# A nanobody against a TetR-type protein

The binder covers a mostly helical surface of a bacterial HTH tetR-type domain-containing protein. Small and nonpolar side chains line a helix there, with charged residues around them and an acidic loop at one end. All structures and outcomes here are computed, and none comes from a measurement.

Target: MVRDAEATRQRLLEAARDEFATYGIAGARVDRIAAAAQSNKAQIYHYFGNKDGLFDAVFDDMCRVTLDEVPIDATDLPEYAGRLFDSYRRRPWVQRIATWYRLERASTADLLPIVVASNTAKIEAISAAQRAGTLPDRFAPSVLLGLVLHLSGFWSSNTPEFDAAVDIASPDAQRRVVVDAVAALVS

Starting nanobody: QVQLVESGGGLVQAGGSLRLSCAASGSIASIYVRGWYRQAPGKQRELVATITSFGEIIYADSVKGRFTISRDNAKNTVYLQMNSLKPEDTAVYYCRHLNVTRKTVREYWGQGTQVTVSS

The predicted pose of the binder on its target:
Amino acid sequence: MVRDAEATRQRLLEAARDEFATYGIAGARVDRIAAAAQSNKAQIYHYFGNKDGLFDAVFDDMCRVTLDEVPIDATDLPEYAGRLFDSYRRRPWVQRIATWYRLERASTADLLPIVVASNTAKIEAISAAQRAGTLPDRFAPSVLLGLVLHLSGFWSSNTPEFDAAVDIASPDAQRRVVVDAVAALVS
Amino acid sequence: QVQLVESGGGLVQAGGSLRLSCAASGSIASIYVRGWYRQAPGKQRELVATITSFGEIIYADSVKGRFTISRDNAKNTVYLQMNSLKPEDTAVYYCRHLNVTRKTVREYWGQGTQVTVSS
């Protein structure tokens, strides 16, 4: 077994991602993560400090991948939201982990710095577009960003009762609802 | 505590180029946002470009394709390469640095450097 530090770290991140998506932060077990990564608990503590540090690293990696795939385009927020929808379909663990984070960590006062920095950058892009007159200014830039992000995840968080009521199942039709909803929001 | 020093401004003819530099010193967080803003006389300060410590870049529409933001991590310096300059780009250019930690968000500004584009 070759102890390649970067390969080991990456296996731990992937195993942790799957564990957190399934069980949440509180329910995740470092012994299951270590086993799934063909590693041990000492390596988790070496690279990440503790379970919370491991979660922060997973969340950080998830954010970086999403940013690389779907950069914001303040000149076409409807299509930006459509591309986020596509990304969430390809990586369903993103919305699951974000949901666990919201439920378990939102009240703790600690920040995830990558999320703060990325949201700041996106808010500035929207603010600049509003000042230039290419986006309406009826919402503060931060609120508009939040609405766009929320709409982009619309199909990821429905209840079984809503799913039973809705007759739009194809990914293309679902995507168009997201794009059209954001288009109406920024008209 | 972060200190920012801008340099590279000056007078240039329309169509010319300048490169601005923003060197940072002090307690630089591993996650940060660094960017350039400009203020023309009688106008509000406006975004030009930002870059994060993890590579996310954003440009104002008015400068896309003409300006390029980049960084040199070894020197803690962020650059703005300004090509195809127009008289409308005339402004004082300010560097902003945002330190982001688990506990705080702290904002720092440079003194500004004048860019004047003559027709």

Residues are numbered sequentially along each chain, without an antibody scheme. Each trial is compared with the reference, the best design up to that point.

## The helix face and the CDR3 tip

Problem: What does tyrosine in place of the binder's Val33, in CDR1, do?

Solution: It is predicted to strengthen binding. Valine rests on target Ala117, whereas tyrosine reaches target Thr120 and Ala121, whose small side chains plausibly leave room for a ring. Binder Thr52 takes over at Ala117. Tyr33 enters the reference.

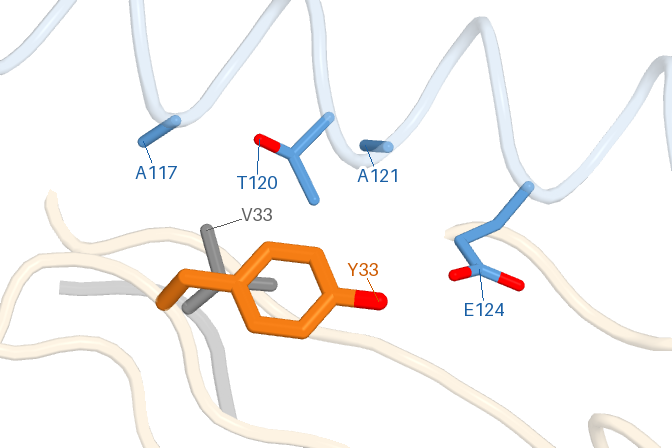
Tyrosine in place of binder Val33 beside Ala117, Thr120, Ala121 and Glu124, with the old side chain gray, the new orange and target residues blue. Throughout, dashed lines are the polar contacts of just the one model drawn; the description keeps to bonds found in a majority of the models.

Problem: How does isoleucine in place of binder Thr101, in CDR3, fare?

Solution: It is predicted to bind far worse. Threonine only grazes target Leu111, and isoleucine has no lasting contact. Elsewhere, salt bridges from binder Glu56 to target Lys122 and binder Lys103 to target Asp110 disappear, suggesting an indirect effect through loop shape. Thr101 stays.

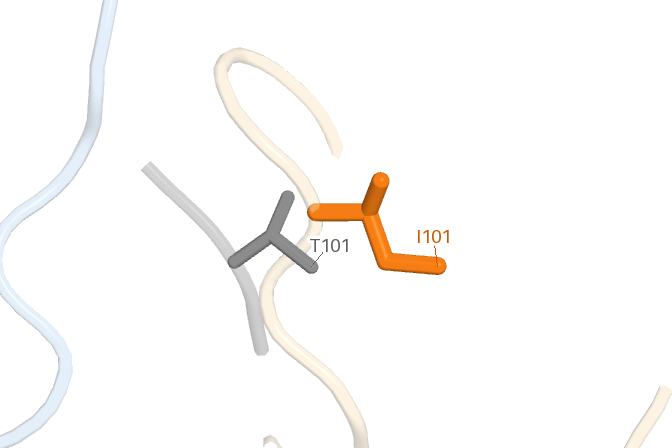
Isoleucine in place of binder Thr101, with no target residue near enough to draw.

## CDR2 and the middle of the helix

Problem: What follows from isoleucine in place of Thr50 and tryptophan in place of Phe54, both in the binder's CDR2?

Solution: The pair is inferior by the score and is dropped. Ile50 packs against target Ala121 and Glu124, where threonine only brushes Ala121. Trp54 keeps phenylalanine's target partners, Arg64, Ile114 and Ala117, and adds Leu67 and Ser118. However, binder Glu56 loses its bonds to target Ser118 and Lys122. The added bulk may disturb it, but neither replacement can be singled out.

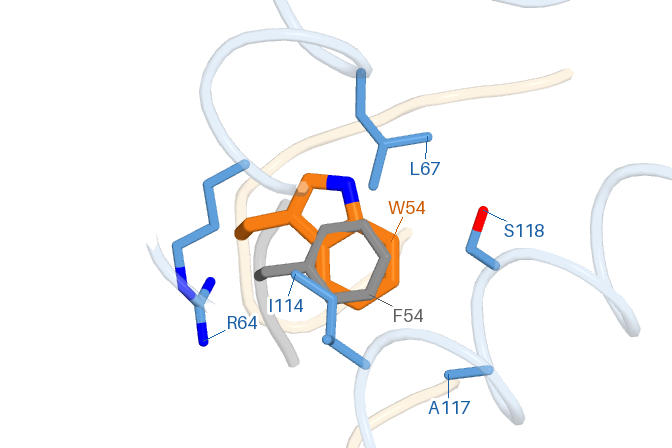
Tryptophan in place of binder Phe54, with target Arg64, Leu67, Ile114, Ala117 and Ser118.

Problem: What about arginine in place of binder Phe54?

Solution: It is predicted to be strongly deleterious, and Phe54 remains. No reliable binding arrangement emerges, so new contacts cannot be read. A positive charge probably suits neither nonpolar Ile114 nor positive Arg64 on the target.

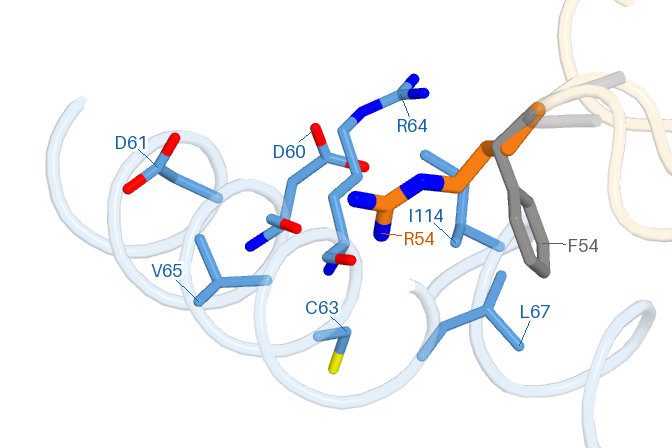
Arginine in place of binder Phe54, overlaid on the reference pose, near target Asp60, Arg64, Leu67 and Ile114.

Problem: What happens with tyrosine in place of binder Leu98, in CDR3?

Solution: Predicted binding weakens greatly, so leucine stays. Both side chains lie against target Thr120, while binder Ile31 displaces Tyr32 as the partner of target Pro113. The ring may fit awkwardly, but these contacts do not explain so large a loss.

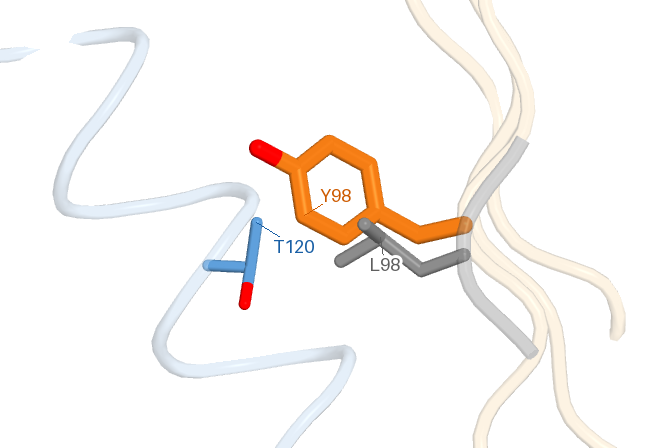
Tyrosine in place of binder Leu98, beside target Thr120.

Problem: How does phenylalanine in place of binder Ile58, in CDR2, compare?

Solution: It is predicted to bind worse and is set aside. Isoleucine covers target Ala121 and Ala125, while the ring shifts along the helix to Ala125 and Ala128. Isoleucine's shape may better match this shallow patch.

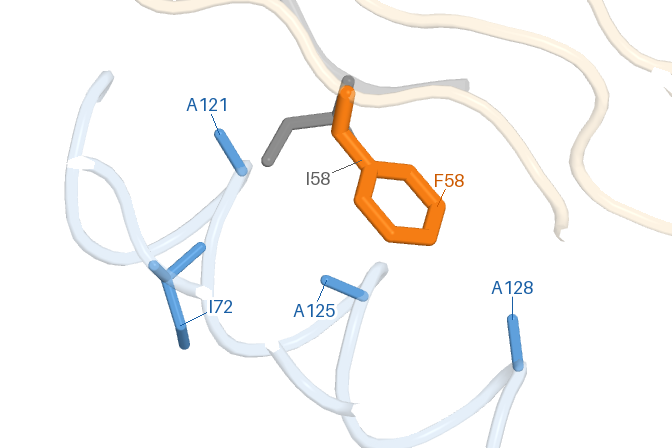
Phenylalanine in place of binder Ile58, with target Ile72, Ala121, Ala125 and Ala128.

Problem: What comes of methionine in place of binder Phe54 together with arginine in place of binder Lys103, in CDR3?

Solution: The combination is far inferior by the score, and neither is kept. Methionine leaves target Ala117 and gains Cys63 and Leu67. Lysine forms a salt bridge with target Asp110 and a hydrogen bond to the Thr108 backbone, whereas arginine merely rests on Ala109. Either change could be responsible.

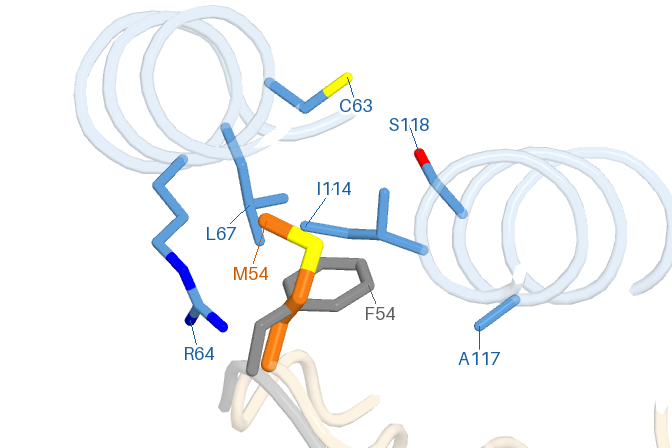
Methionine in place of binder Phe54, with target Cys63, Arg64, Leu67, Ile114, Ala117 and Ser118.

Problem: What is the effect of leucine in place of binder Phe54?

Solution: It is predicted to weaken binding sharply. Leucine still touches target Arg64 and Ile114 but misses Ala117. Nonpolar character alone appears insufficient here, and the reference keeps its ring.

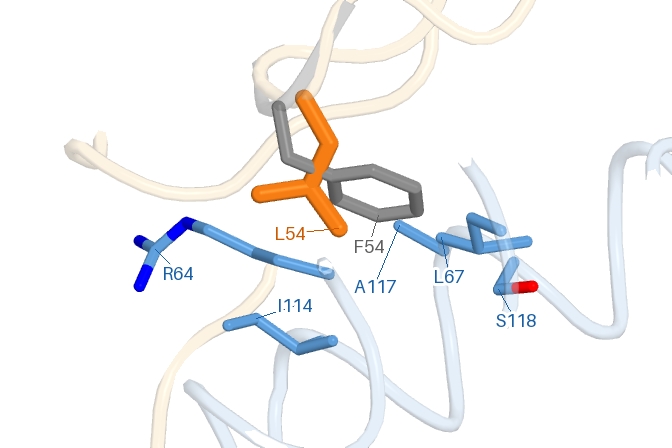
Leucine in place of binder Phe54, with target Arg64, Leu67, Ile114, Ala117 and Ser118.

## The acidic loop and the nonpolar patches

Problem: How does asparagine in place of binder Arg102, in CDR3, perform?

Solution: It is predicted to bind much worse, so arginine stays. The backbone hydrogen bond to target Leu111 survives, but both this position and binder Lys103 lose their salt bridges to target Asp110. That attraction seems to outweigh any repulsion between Arg102 and the target's nearby Arg105.

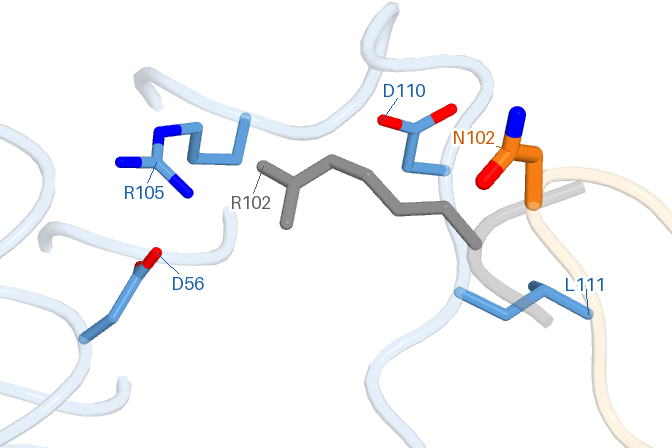
Asparagine in place of binder Arg102, with target Asp56, Arg105, Asp110 and Leu111.

Problem: What does serine in place of binder Phe54 do?

Solution: It is predicted to be deleterious and is discarded. Tiny serine only skims target Arg64, Leu67 and Ile114, probably leaving the patch underfilled. The contacts do not explain why it costs less than leucine.

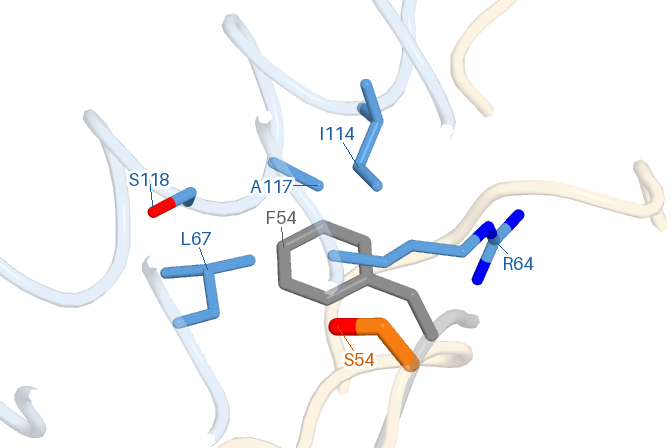
Serine in place of binder Phe54, with target Arg64, Leu67, Ile114, Ala117 and Ser118.

Problem: What results from proline in place of binder Thr104, in CDR3?

Solution: The design is far inferior by the score, with no dependable model of the complex. Threonine hardly meets target Leu111, so the likelier cause is proline's constrained backbone distorting the loop that carries binder Arg102 and Lys103. Thr104 is retained.

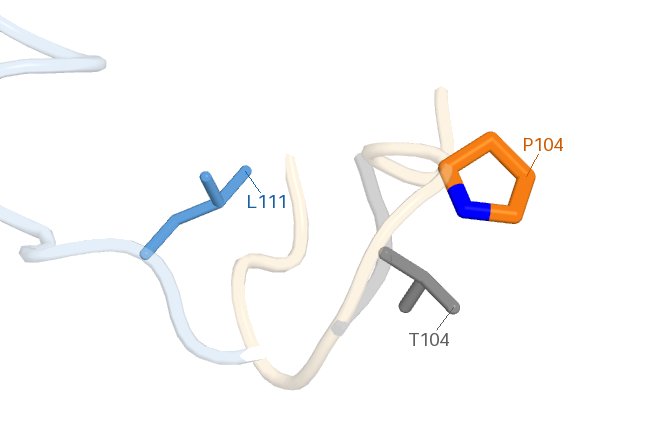
Proline in place of binder Thr104, near target Leu111.

Problem: How about aspartate in place of binder Leu98?

Solution: It is predicted to weaken binding and is not kept. The short, charged side chain scarcely reaches target Thr120, and binder Val100 comes away from target Pro113. Reduced nonpolar packing is a plausible cause.

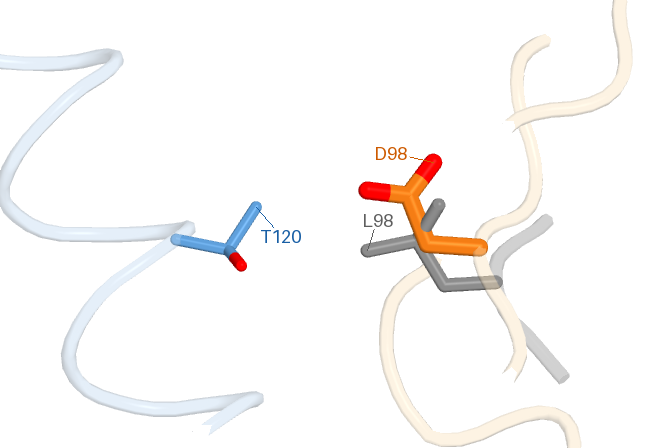
Aspartate in place of binder Leu98, beside target Thr120.

Problem: What changes with leucine in place of binder Ile58?

Solution: Predicted binding is worse, and isoleucine remains. Leucine trades target Ala125 for Ile72, and binder Glu56 loses its salt bridge to target Lys122. Like phenylalanine, leucine fails to span Ala121 and Ala125, which suggests that covering both matters.

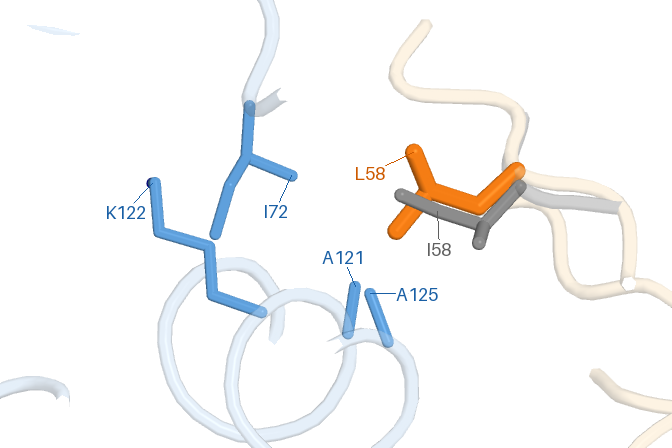
Leucine in place of binder Ile58, with target Ile72, Ala121, Lys122 and Ala125.

Problem: How does histidine in place of binder Leu98 fare?

Solution: It is predicted to be highly deleterious, leaving the reference unchanged. Histidine still meets target Thr120, but binder Glu56 loses its hydrogen bond to target Ser118. With tyrosine and aspartate also faring poorly, the site appears to prefer an aliphatic side chain, and to tolerate rings least.

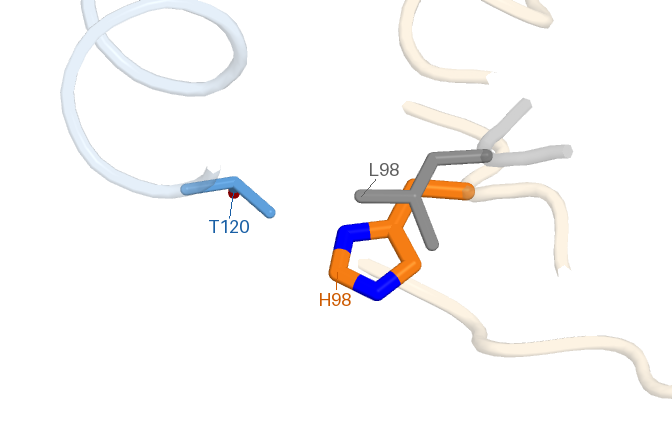
Histidine in place of binder Leu98, beside target Thr120.

## Around the target's Ala121

Problem: What does methionine in place of binder Glu56, in CDR2, do?

Solution: It is predicted to be beneficial and joins the reference. Glutamate's hydrogen bond to target Ser118 and salt bridge to Lys122 give way to packing against both, plus Ala121. Flexible methionine may gain more by covering this surface than glutamate gains from polar bonds that compete with water.

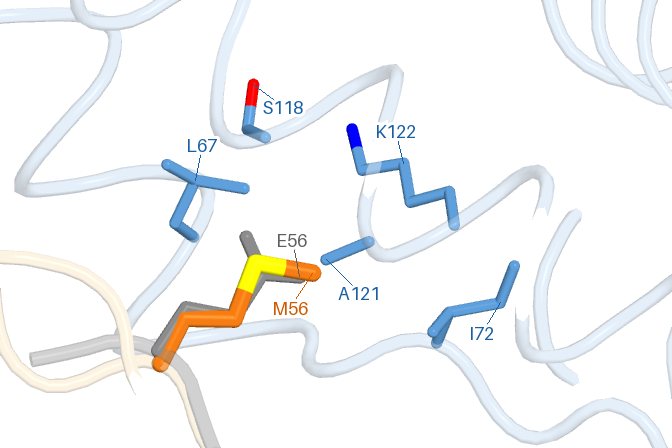
Methionine in place of binder Glu56, with target Leu67, Ile72, Ser118, Ala121 and Lys122.

Problem: What follows from valine in place of binder Tyr33, with aspartate in place of binder Glu107 in CDR3?

Solution: The pair is superior by the score, and both are kept. The restored valine sits on target Ala117 and Thr120, giving up Ala121, and binder Ile31 returns to target Pro113. Neither acidic residue at binder position 107 holds a stable contact. Met56 may make tyrosine's reach to Ala121 unnecessary, but the gain cannot be assigned to either replacement.

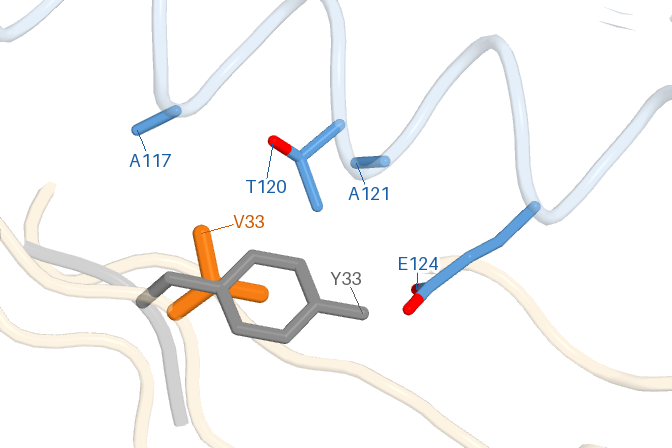
Valine in place of binder Tyr33, with target Ala117, Thr120, Ala121 and Glu124.

## The whole interface

This last design is the best overall, with a confidently modelled interface, and is predicted to bind far better than the start. It differs only by the binder's Met56 and Asp107.

Final nanobody: QVQLVESGGGLVQAGGSLRLSCAASGSIASIYVRGWYRQAPGKQRELVATITSFGMIIYADSVKGRFTISRDNAKNTVYLQMNSLKPEDTAVYYCRHLNVTRKTVRDYWGQGTQVTVSS

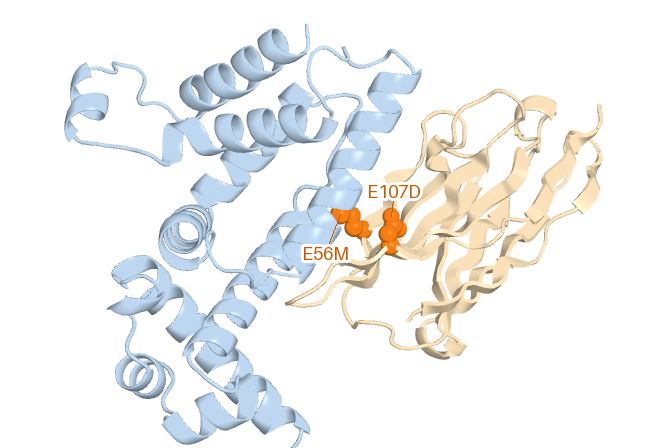
The final complex, target pale blue and binder pale orange, with side chains that differ from the start as orange spheres.

The predictions favor nonpolar side chains fitted closely to the target helix. On the binder, that means phenylalanine at 54 over target Leu67, Ile114 and Ala117, methionine at 56 beside Ser118 and Lys122, isoleucine at 58 across Ala121 and Ala125, and leucine at 98 on Thr120. Binder position 33 accepts valine or tyrosine, depending on context.

Polar anchors flank this packing. The binder's Arg102 and Lys103 supply positive charge to target Asp110, while its Tyr37, Thr50 and Arg96 bond to target Glu124, although that cluster is largely untested.

The predictions disfavor replacing binder Phe54 or Ile58, placing a ring or an acid at 98, and removing the charge at 102. They also argue against isoleucine at 101 and proline at 104, CDR3 positions that seem to matter despite having little contact with the target.